# An antibody Fv against a Ruminococcus iron dependent repressor

The starting design is an antibody Fv that sits across two helices and the neighbouring strands of its target, an iron dependent repressor from Ruminococcus.

Target sequence: MLTEPQKKYLITIYLLGQNGERVRTTDIADYLHVAKASAVKMCKKLIAEELIIKEPYRQITLTQKGVSEANGLFTPCVIIQEHLVSKIGLTAEKAGEISMLIASCADEETVEQIVSYALSQK

Starting design: VH: QVQLVQSGAEVKKPGASVKVSCKASGYTFINSHIHWVRQAPGQGLEWMGKIYADLGSTKYAPRLQDRVTMTRDTSTSTVYMELSSLRSEDTAVYYCARALINEDHTIDVWGQGTTVTVSS VL: DVVMTQSPLSLPVTLGQPASISCKSSQSLQDSRGDVSLNWFQQRPGQSPRRLIYKGSNRDSGVPDRFSGSGSGTDFTLKISRVEAEDVGVYYCMQDFYDPRTFGQGTRLEIK

Co-folded model of the target and the binder:
């Protein structure tokens, strides 16, 4: 079972690595506003779950398992964010923060209910 | 050169425990998971579990999780696999195998194997 | 658990002729990037397994180019373009997408 911080990191790595971008532990730390040492420590836990590969030059890529897990978390995140921007009128930045919290912190059933609502609203 | 060198053959009675060691050399031990796979005589391969050499965190095959324990000693670059409550069907060759965390966590190098015979 | 089914289980081959081994998984081993979590090992008589192919099609260092891996989704193939005497042994596919890792039953390659 992935913890809230592990889910946040996984979503962040997936997001930052889109379009083939290189992702380093420092990039993750900067995005999440955490200490570099904290990012290194959490990445070791993701390595233990075989969700990421630690590459040369402090680069990180998702494993096949990591992509599967990240995609499952990221899809709800995107749907919720779009709803918050288009229907609630939040800025993209605020909507991104809130959707991340919901996708990583709320239980799966609650996230599904929120996603179902968002999709029903056009 | 990368090597996984395992401890020698064991003969055990039913109900006993066995502890097999696997010493890694030729690479940075903590940059790997070490897997254990067994093969009963004339049979295929069965994955038993893995240990992350850095953190010591483990994951075991559900069929064996009540009886298997894996540990490691980073100072000697050695992994241990202990199987308790041995049965005759545990007679097998036990292999350790390395998976590098910077090469997609795939098993690449195997130890020479340790024969464990369980008989009354 | 993901079931890995190999065929054939016994494969007698004439020296110099091609050989083909099928491996089918009960679940997809391919991610959205097209990467596959399927590996091939060779176990010669009396030896520990040796990796031949990883991630579906990548040949390990020191493995002759007559060995190739292919496939996607749930269907994978190991091919030997020209079988040599030293190819005798049992060949296993293994998936490493799911835990527990699971192996195919093995294909025994023999020279006839």
């Amino acid at each position: 079972m992935l913890t809230e911080p592990q889910k946040k990191y996984l979503i962040t790595i997936y997001l930052l690595g889109q379009n083939g971008e290189r992702v380093r532990t420092t990039d993750i730390a900067d995005y999440l506003h955490v200490a570099k040492a904290s990012a290194v420590k959490m990445c070791k836990k993701l390595i233990a779950e075989e969700l990421i590969i630690k590459e040369p030059y402090r680069q990180i890529t998702l494993t096949q398992k990591g992509v599967s897990e990240a995609n499952g978390l990221f899809t709800p995140c995107v749907i919720i964010q779009e709803h918050l921007v288009s229907k609630i009128g939040l800025t993209a930045e605020k909507a991104g923060e809130i959707s991340m919290l919901i996708a990583s912190c709320a239980d799966e059933e609650t996230v599904e209910q929120i996603v179902s609502y968002a999709l029903s609203q056009k | 050169q990368v090597q996984l060198v395992q401890s020698g053959a064991e003969v055990k009675k039913p109900g006993a425990s066995v502890k097999v060691s696997c010493k890694a050399s030729g690479y940075t031990f903590i940059n790997s998971h070490i897997h254990w796979v067994r093969q009963a005589p004339g049979q295929g391969l069965e994955w038993m579990g893995k240990i992350y050499a850095d953190l010591g965190s483990t994951k075991y095959a559900p069929r064996l999780q009540d009886r298997v324990t894996m540990t490691r000693d980073t100072s000697t670059s050695t992994v241990y696999m202990e199987l308790s409550s041995l049965r005759s069907e545990d007679t097998a060759v036990y292999y350790c195998a390395r998976a590098l965390i910077n090469e997609d966590h795939t098993i690449d190098v195997w130890g020479q194997g340790t024969t464990v015979t369980v008989s009354s | 658990d993901v079931v890995m089914t190999q065929s054939p289980l016994s494969l007698p081959v004439t020296l110099g002729q091609p050989a083909s081994i099928s491996c089918k998984s009960s679940q997809s081993l391919q991610d959205s990037r097209g990467d596959v979590s399927l590996n091939w090992f060779q176990q010669r008589p009396g030896q520990s397994p040796r990796r031949l192919i990883y991630k579906g099609s990548n040949r390990d260092s020191g493995v002759p180019d007559r060995f190739s891996g292919s496939g996607s989704g749930t269907d994978f193939t190991l091919k030997i373009s020209r079988v040599e005497a030293e190819d005798v042994g049992v060949y296993y596919c293994m998936q490493d997408f799911y835990d527990p890792r699971t192996f195919g039953q093995g294909t025994r390659l023999e020279i006839k």

All structures and binding outcomes here are computed predictions, not measurements. Binder residues are marked HC (heavy chain) or LC (light chain), and unmarked residues belong to the target. Numbering runs sequentially along each chain, without an antibody numbering scheme.

HC His33, HC Tyr52 and HC Leu55 cover the helix from Lys44 to Ala48, while HC Ile101 pairs its backbone with that of Lys54. HC Lys50 and LC Arg101 both form salt bridges with Glu50, and the light chain meets the other helix at Gln64, Lys65 and Val67.

## Around Gln64 and Glu50

How does LC serine 37 to arginine rate as a modification?

Prediction: Harmful, most likely. The serine hydrogen bonds to Gln64, whereas the mutant cannot be placed reliably on the target. Arginine may be too long for this spot.

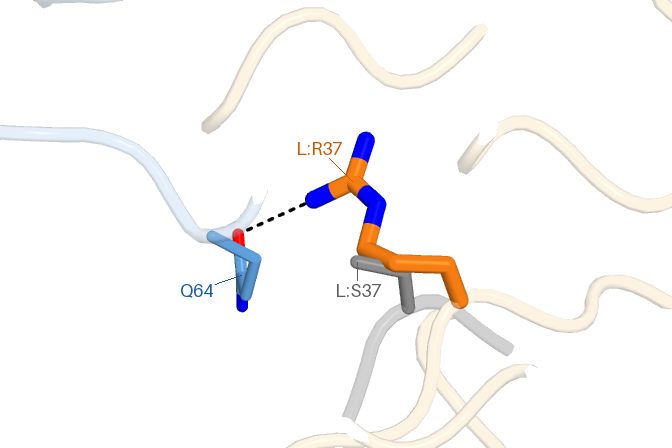
LC serine 37 to arginine beside Gln64, with the old side chain gray, the new one orange and the target residue blue. Each close-up shows one of several predicted models, with close polar atoms joined by dashes; the text follows the consensus of the predictions, so the two can differ.

What do HC lysine 50 to proline and LC phenylalanine 97 to valine do together?

Prediction: They greatly weaken modelled binding. The lysine pairs with Glu50 and the ring rests against Gln64 and Lys65. Without them, no dependable complex emerges. Proline removes a charge and may distort the backbone, but either substitution could be responsible.

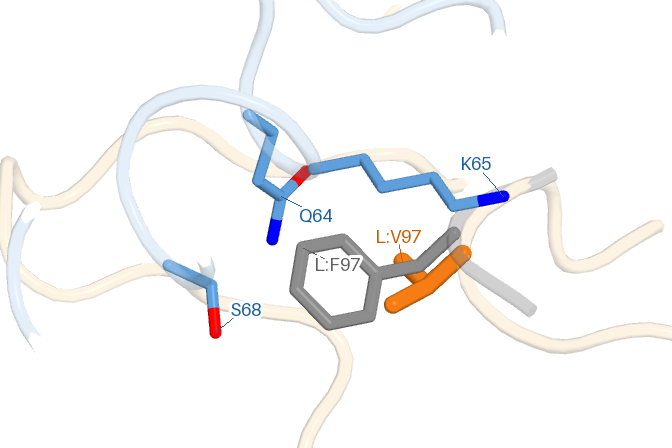
LC phenylalanine 97 to valine, overlaid on the earlier pose beside Gln64, Lys65 and Ser68.

Is the mutant with HC asparagine 31 to aspartate and LC arginine 101 to lysine a better binder?

Prediction: Yes, it is expected to bind better, and it becomes the best design so far. HC Asp31 forms a salt bridge with Lys54, where asparagine has no steady partner. LC Lys101 keeps the bridge to Glu50, though it lies near the like-charged Lys65.

Elsewhere, HC His33 and HC Lys50 gain hydrogen bonds to the target backbone, while HC Lys50 loses its salt bridge and LC Ser37 its hydrogen bond. The new charge pair plausibly helps, but neither substitution is tested alone.

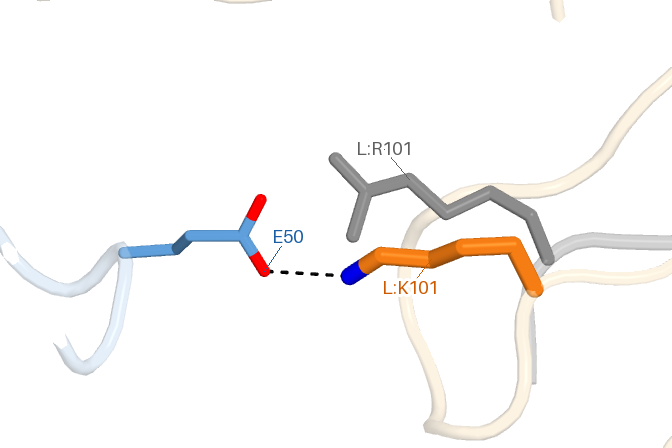
LC arginine 101 to lysine beside Glu50.

## The contacts at Lys44, Lys54 and Gln64

What consequence do HC isoleucine 101 to glutamate and LC phenylalanine 97 to glutamine have?

Prediction: Computed binding becomes much weaker. The isoleucine lies against Ile47 and Lys54, and the ring against Gln64, Lys65 and Ser68. The mutant has no convincing placement, perhaps because polar side chains replace two nonpolar packing surfaces.

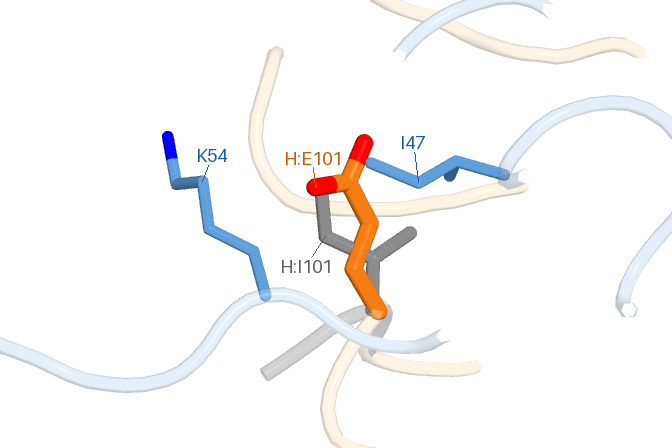
HC isoleucine 101 to glutamate, overlaid on the earlier pose beside Ile47 and Lys54.

How does LC serine 37 to glutamate rate?

Prediction: Very harmful, most likely. Serine only grazes Gln64 in the best design so far, yet replacing it leaves the complex uncertain. Since arginine and glutamate both do worse, size seems a likelier problem than the sign of the charge.

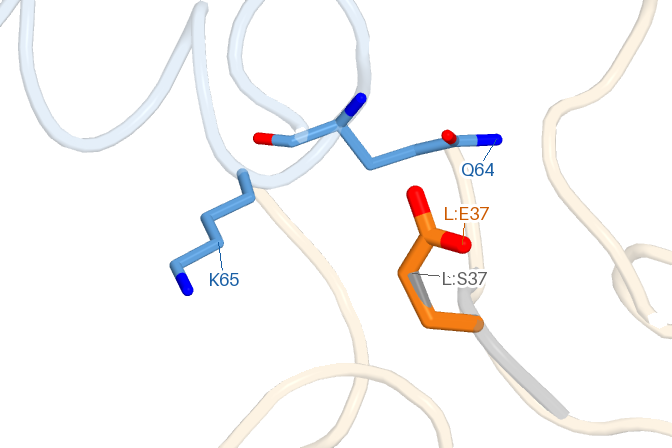
LC serine 37 to glutamate, overlaid on the earlier pose beside Gln64 and Lys65.

What do HC aspartate 54 to tryptophan and LC lysine 55 to serine do to binding?

Prediction: They sharply weaken it in the model. The aspartate forms a salt bridge with Lys44, while LC Lys55 just brushes Gln64. The mutant yields no trustworthy arrangement. Trading a charge pair for a bulky ring is a plausible cause, though it is not isolated.

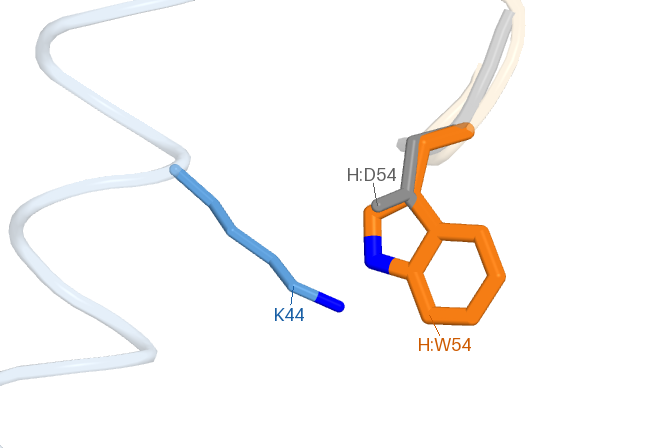
HC aspartate 54 to tryptophan, overlaid on the earlier pose beside Lys44.

Does LC phenylalanine 97 to glutamine alone make a better binder?

Prediction: No, it is expected to be far poorer. The ring spans Gln64, Lys65 and Ser68, and without it the binder has no reliable position. Even polar residues offer carbon surfaces, which a flat ring probably covers better than a flexible amide.

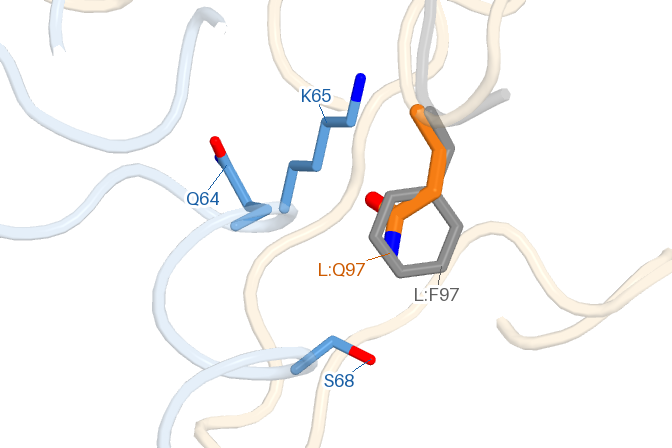
LC phenylalanine 97 to glutamine, overlaid on the earlier pose beside Gln64, Lys65 and Ser68.

What consequence does LC arginine 33 to aspartate have?

Prediction: Modelled binding becomes weaker. Arginine leans on Val67. The mutant sits differently, with the aspartate forming a salt bridge to Lys54 and meeting Arg58 through packing and a backbone hydrogen bond. These contacts apparently do not make up for leaving the earlier arrangement.

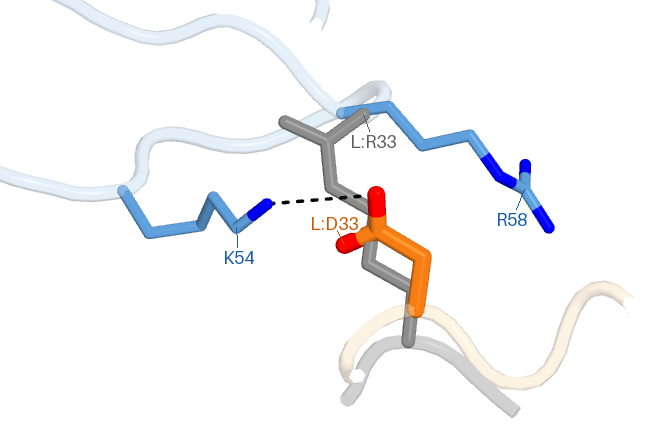
LC arginine 33 to aspartate beside Lys54 and Arg58, with the old binder overlaid on the new pose.

How do HC serine 57 to arginine and LC phenylalanine 97 to tyrosine rate together?

Prediction: Very harmful, most likely. The serine scarcely reaches Ala48, and the phenylalanine covers Gln64, Lys65 and Ser68. Both replacements add bulk and could crowd the interface, but there is no dependable structure to show whether either does.

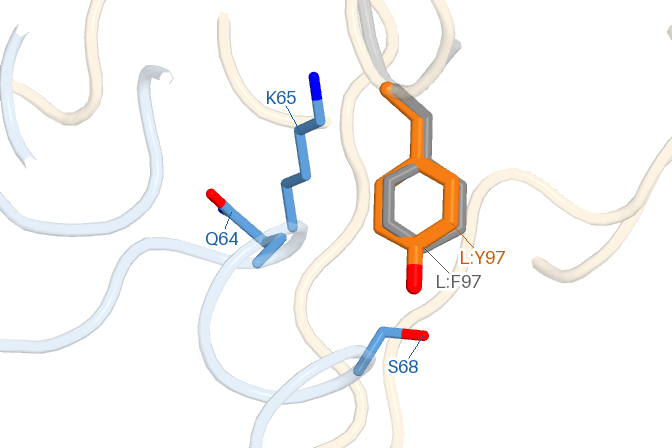
LC phenylalanine 97 to tyrosine, overlaid on the earlier pose beside Gln64, Lys65 and Ser68.

What do HC leucine 55 to glutamate and HC histidine 105 to threonine do?

Prediction: They greatly weaken computed binding. Leucine lies along Lys44 and Lys45, while histidine contacts Ile53 and Thr63 and hydrogen bonds to Gln64. The mutant's placement is unresolved. An acid near two lysines looks attractive, but lost packing at either position may outweigh it.

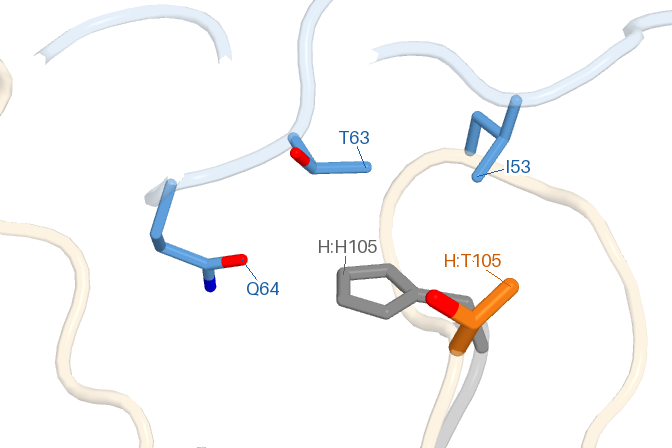
HC histidine 105 to threonine, overlaid on the earlier pose beside Ile53, Thr63 and Gln64.

## The first light-chain loop and the aromatic contacts

Does LC aspartate 31 to glycine improve on the best design so far?

Prediction: Yes, it is expected to bind better, and the substitution is carried forward. Aspartate rests against Gln64, whereas glycine hydrogen bonds to it through the backbone. The backbone of LC Leu29 does likewise, and HC Lys50 regains its bridge to Glu50. Removing the side chain may let the loop settle closer.

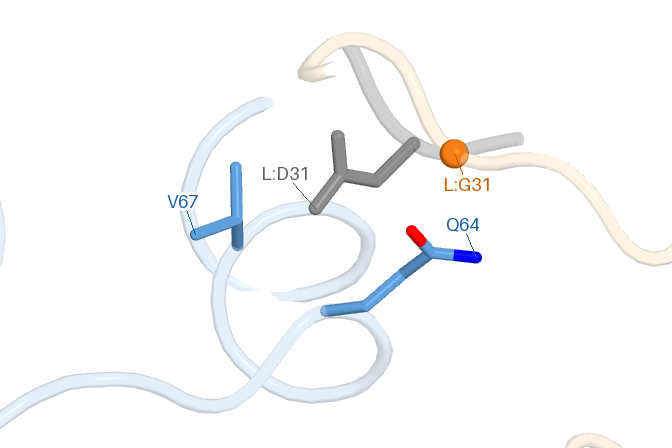
LC aspartate 31 to glycine beside Gln64 and Val67.

What consequence does LC arginine 33 to glycine have?

Prediction: None of note, as modelled binding is about the same, and arginine stays. It contacts Val67 and hydrogen bonds to the backbone of Leu62, while glycine only skims Val67. Those arginine contacts seem to add little overall.

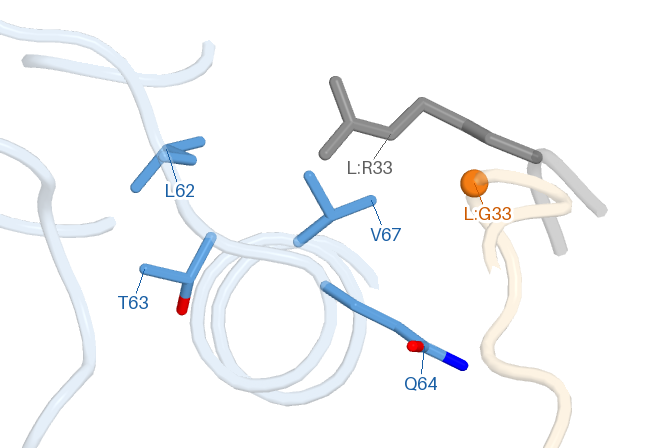
LC arginine 33 to glycine beside Leu62, Thr63, Gln64 and Val67.

How do HC tyrosine 52 to aspartate and LC phenylalanine 97 to leucine rate?

Prediction: Very harmful, most likely. Tyrosine covers Lys44, Ile47 and Ala48, and phenylalanine covers Gln64 and Lys65. No credible complex results, possibly because both helices lose an aromatic partner at once.

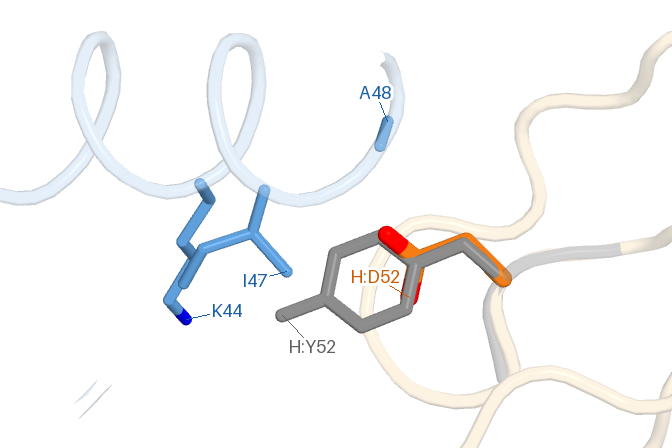
HC tyrosine 52 to aspartate, overlaid on the earlier pose beside Lys44, Ile47 and Ala48.

What do LC glycine 34 to methionine and LC phenylalanine 97 to valine do?

Prediction: They weaken computed binding. Neither residue at LC position 34 makes a steady target contact, and valine reduces the ring's packing to a glancing touch on Lys65. LC Arg33 also loses its bond to Leu62. The missing ring is the likelier cause, although methionine could alter its own loop.

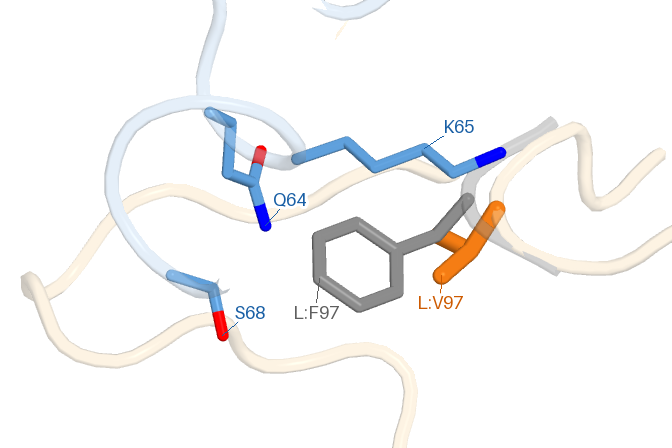
LC phenylalanine 97 to valine beside Gln64, Lys65 and Ser68.

## Around Val67, Lys54 and Glu50

Is the mutant with HC asparagine 102 to threonine and LC serine 32 to isoleucine a better binder?

Prediction: Yes, it is expected to be better, and both substitutions are kept. Threonine packs against Lys54, where asparagine only brushes Ile53 and Lys54. Isoleucine turns a faint contact with Val67 into packing against Val67 and Asn71. Both branched side chains appear to fill space better, though their separate shares are unknown.

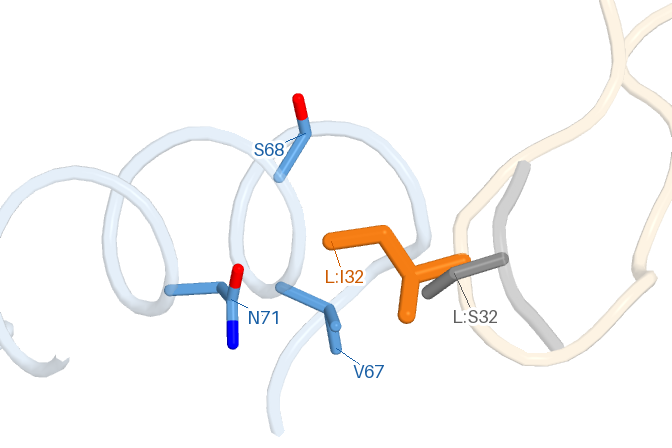
LC serine 32 to isoleucine beside Val67, Ser68 and Asn71.

What consequence does HC lysine 50 to leucine have?

Prediction: Modelled binding becomes weaker, so lysine stays. It forms a salt bridge with Glu50 and hydrogen bonds to the backbone of Ala48, neither of which leucine's side chain can do. HC Lys59 picks up a bridge to Glu50, but apparently cannot compensate.

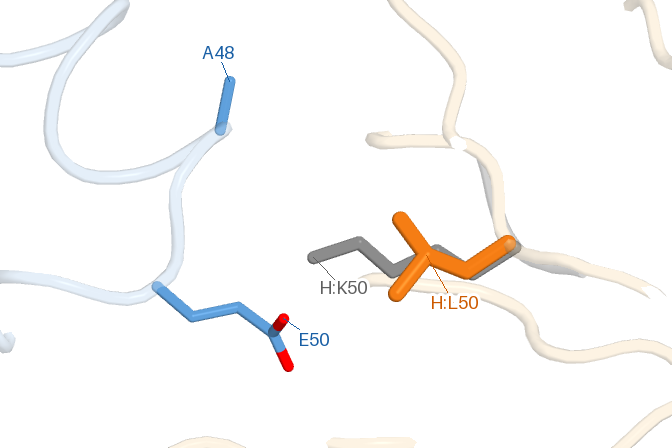
HC lysine 50 to leucine beside Ala48 and Glu50.

## The whole interface

The best design overall combines HC asparagine 31 to aspartate, HC asparagine 102 to threonine, LC aspartate 31 to glycine, LC serine 32 to isoleucine and LC arginine 101 to lysine. It is predicted to bind far better than the start, with a confidently modelled interface.

Final design: VH: QVQLVQSGAEVKKPGASVKVSCKASGYTFIDSHIHWVRQAPGQGLEWMGKIYADLGSTKYAPRLQDRVTMTRDTSTSTVYMELSSLRSEDTAVYYCARALITEDHTIDVWGQGTTVTVSS VL: DVVMTQSPLSLPVTLGQPASISCKSSQSLQGIRGDVSLNWFQQRPGQSPRRLIYKGSNRDSGVPDRFSGSGSGTDFTLKISRVEAEDVGVYYCMQDFYDPKTFGQGTRLEIK

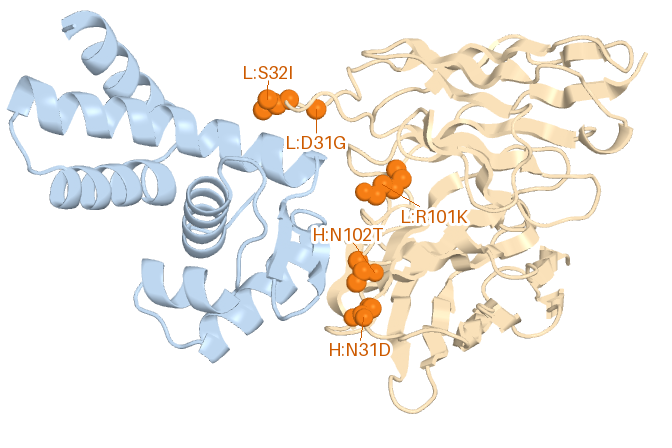
The final complex, with the target pale blue, the binder pale orange and side chains that differ from the start as orange spheres.

The predictions favor nonpolar packing flanked by matched charges. The clearest single-substitution evidence supports phenylalanine at LC 97 against Gln64, lysine at HC 50 against Glu50, and small residues at LC 31 and LC 37. In the final design, this light-chain loop bonds to Gln64 through the backbone of LC Asp35.

Paired substitutions suggest, less directly, keeping acids at HC 31 and HC 54 for Lys54 and Lys44, and lysine at LC 101 for Glu50. They also favor the packing of HC Tyr52, HC Leu55, HC Ile101 and HC His105, with branched side chains at HC 102 and LC 32.

The predictions disfavor long charged residues at LC 37, aspartate at LC 33 (where glycine is tolerated), and giving up either the charge of HC Lys50 or the ring of LC Phe97.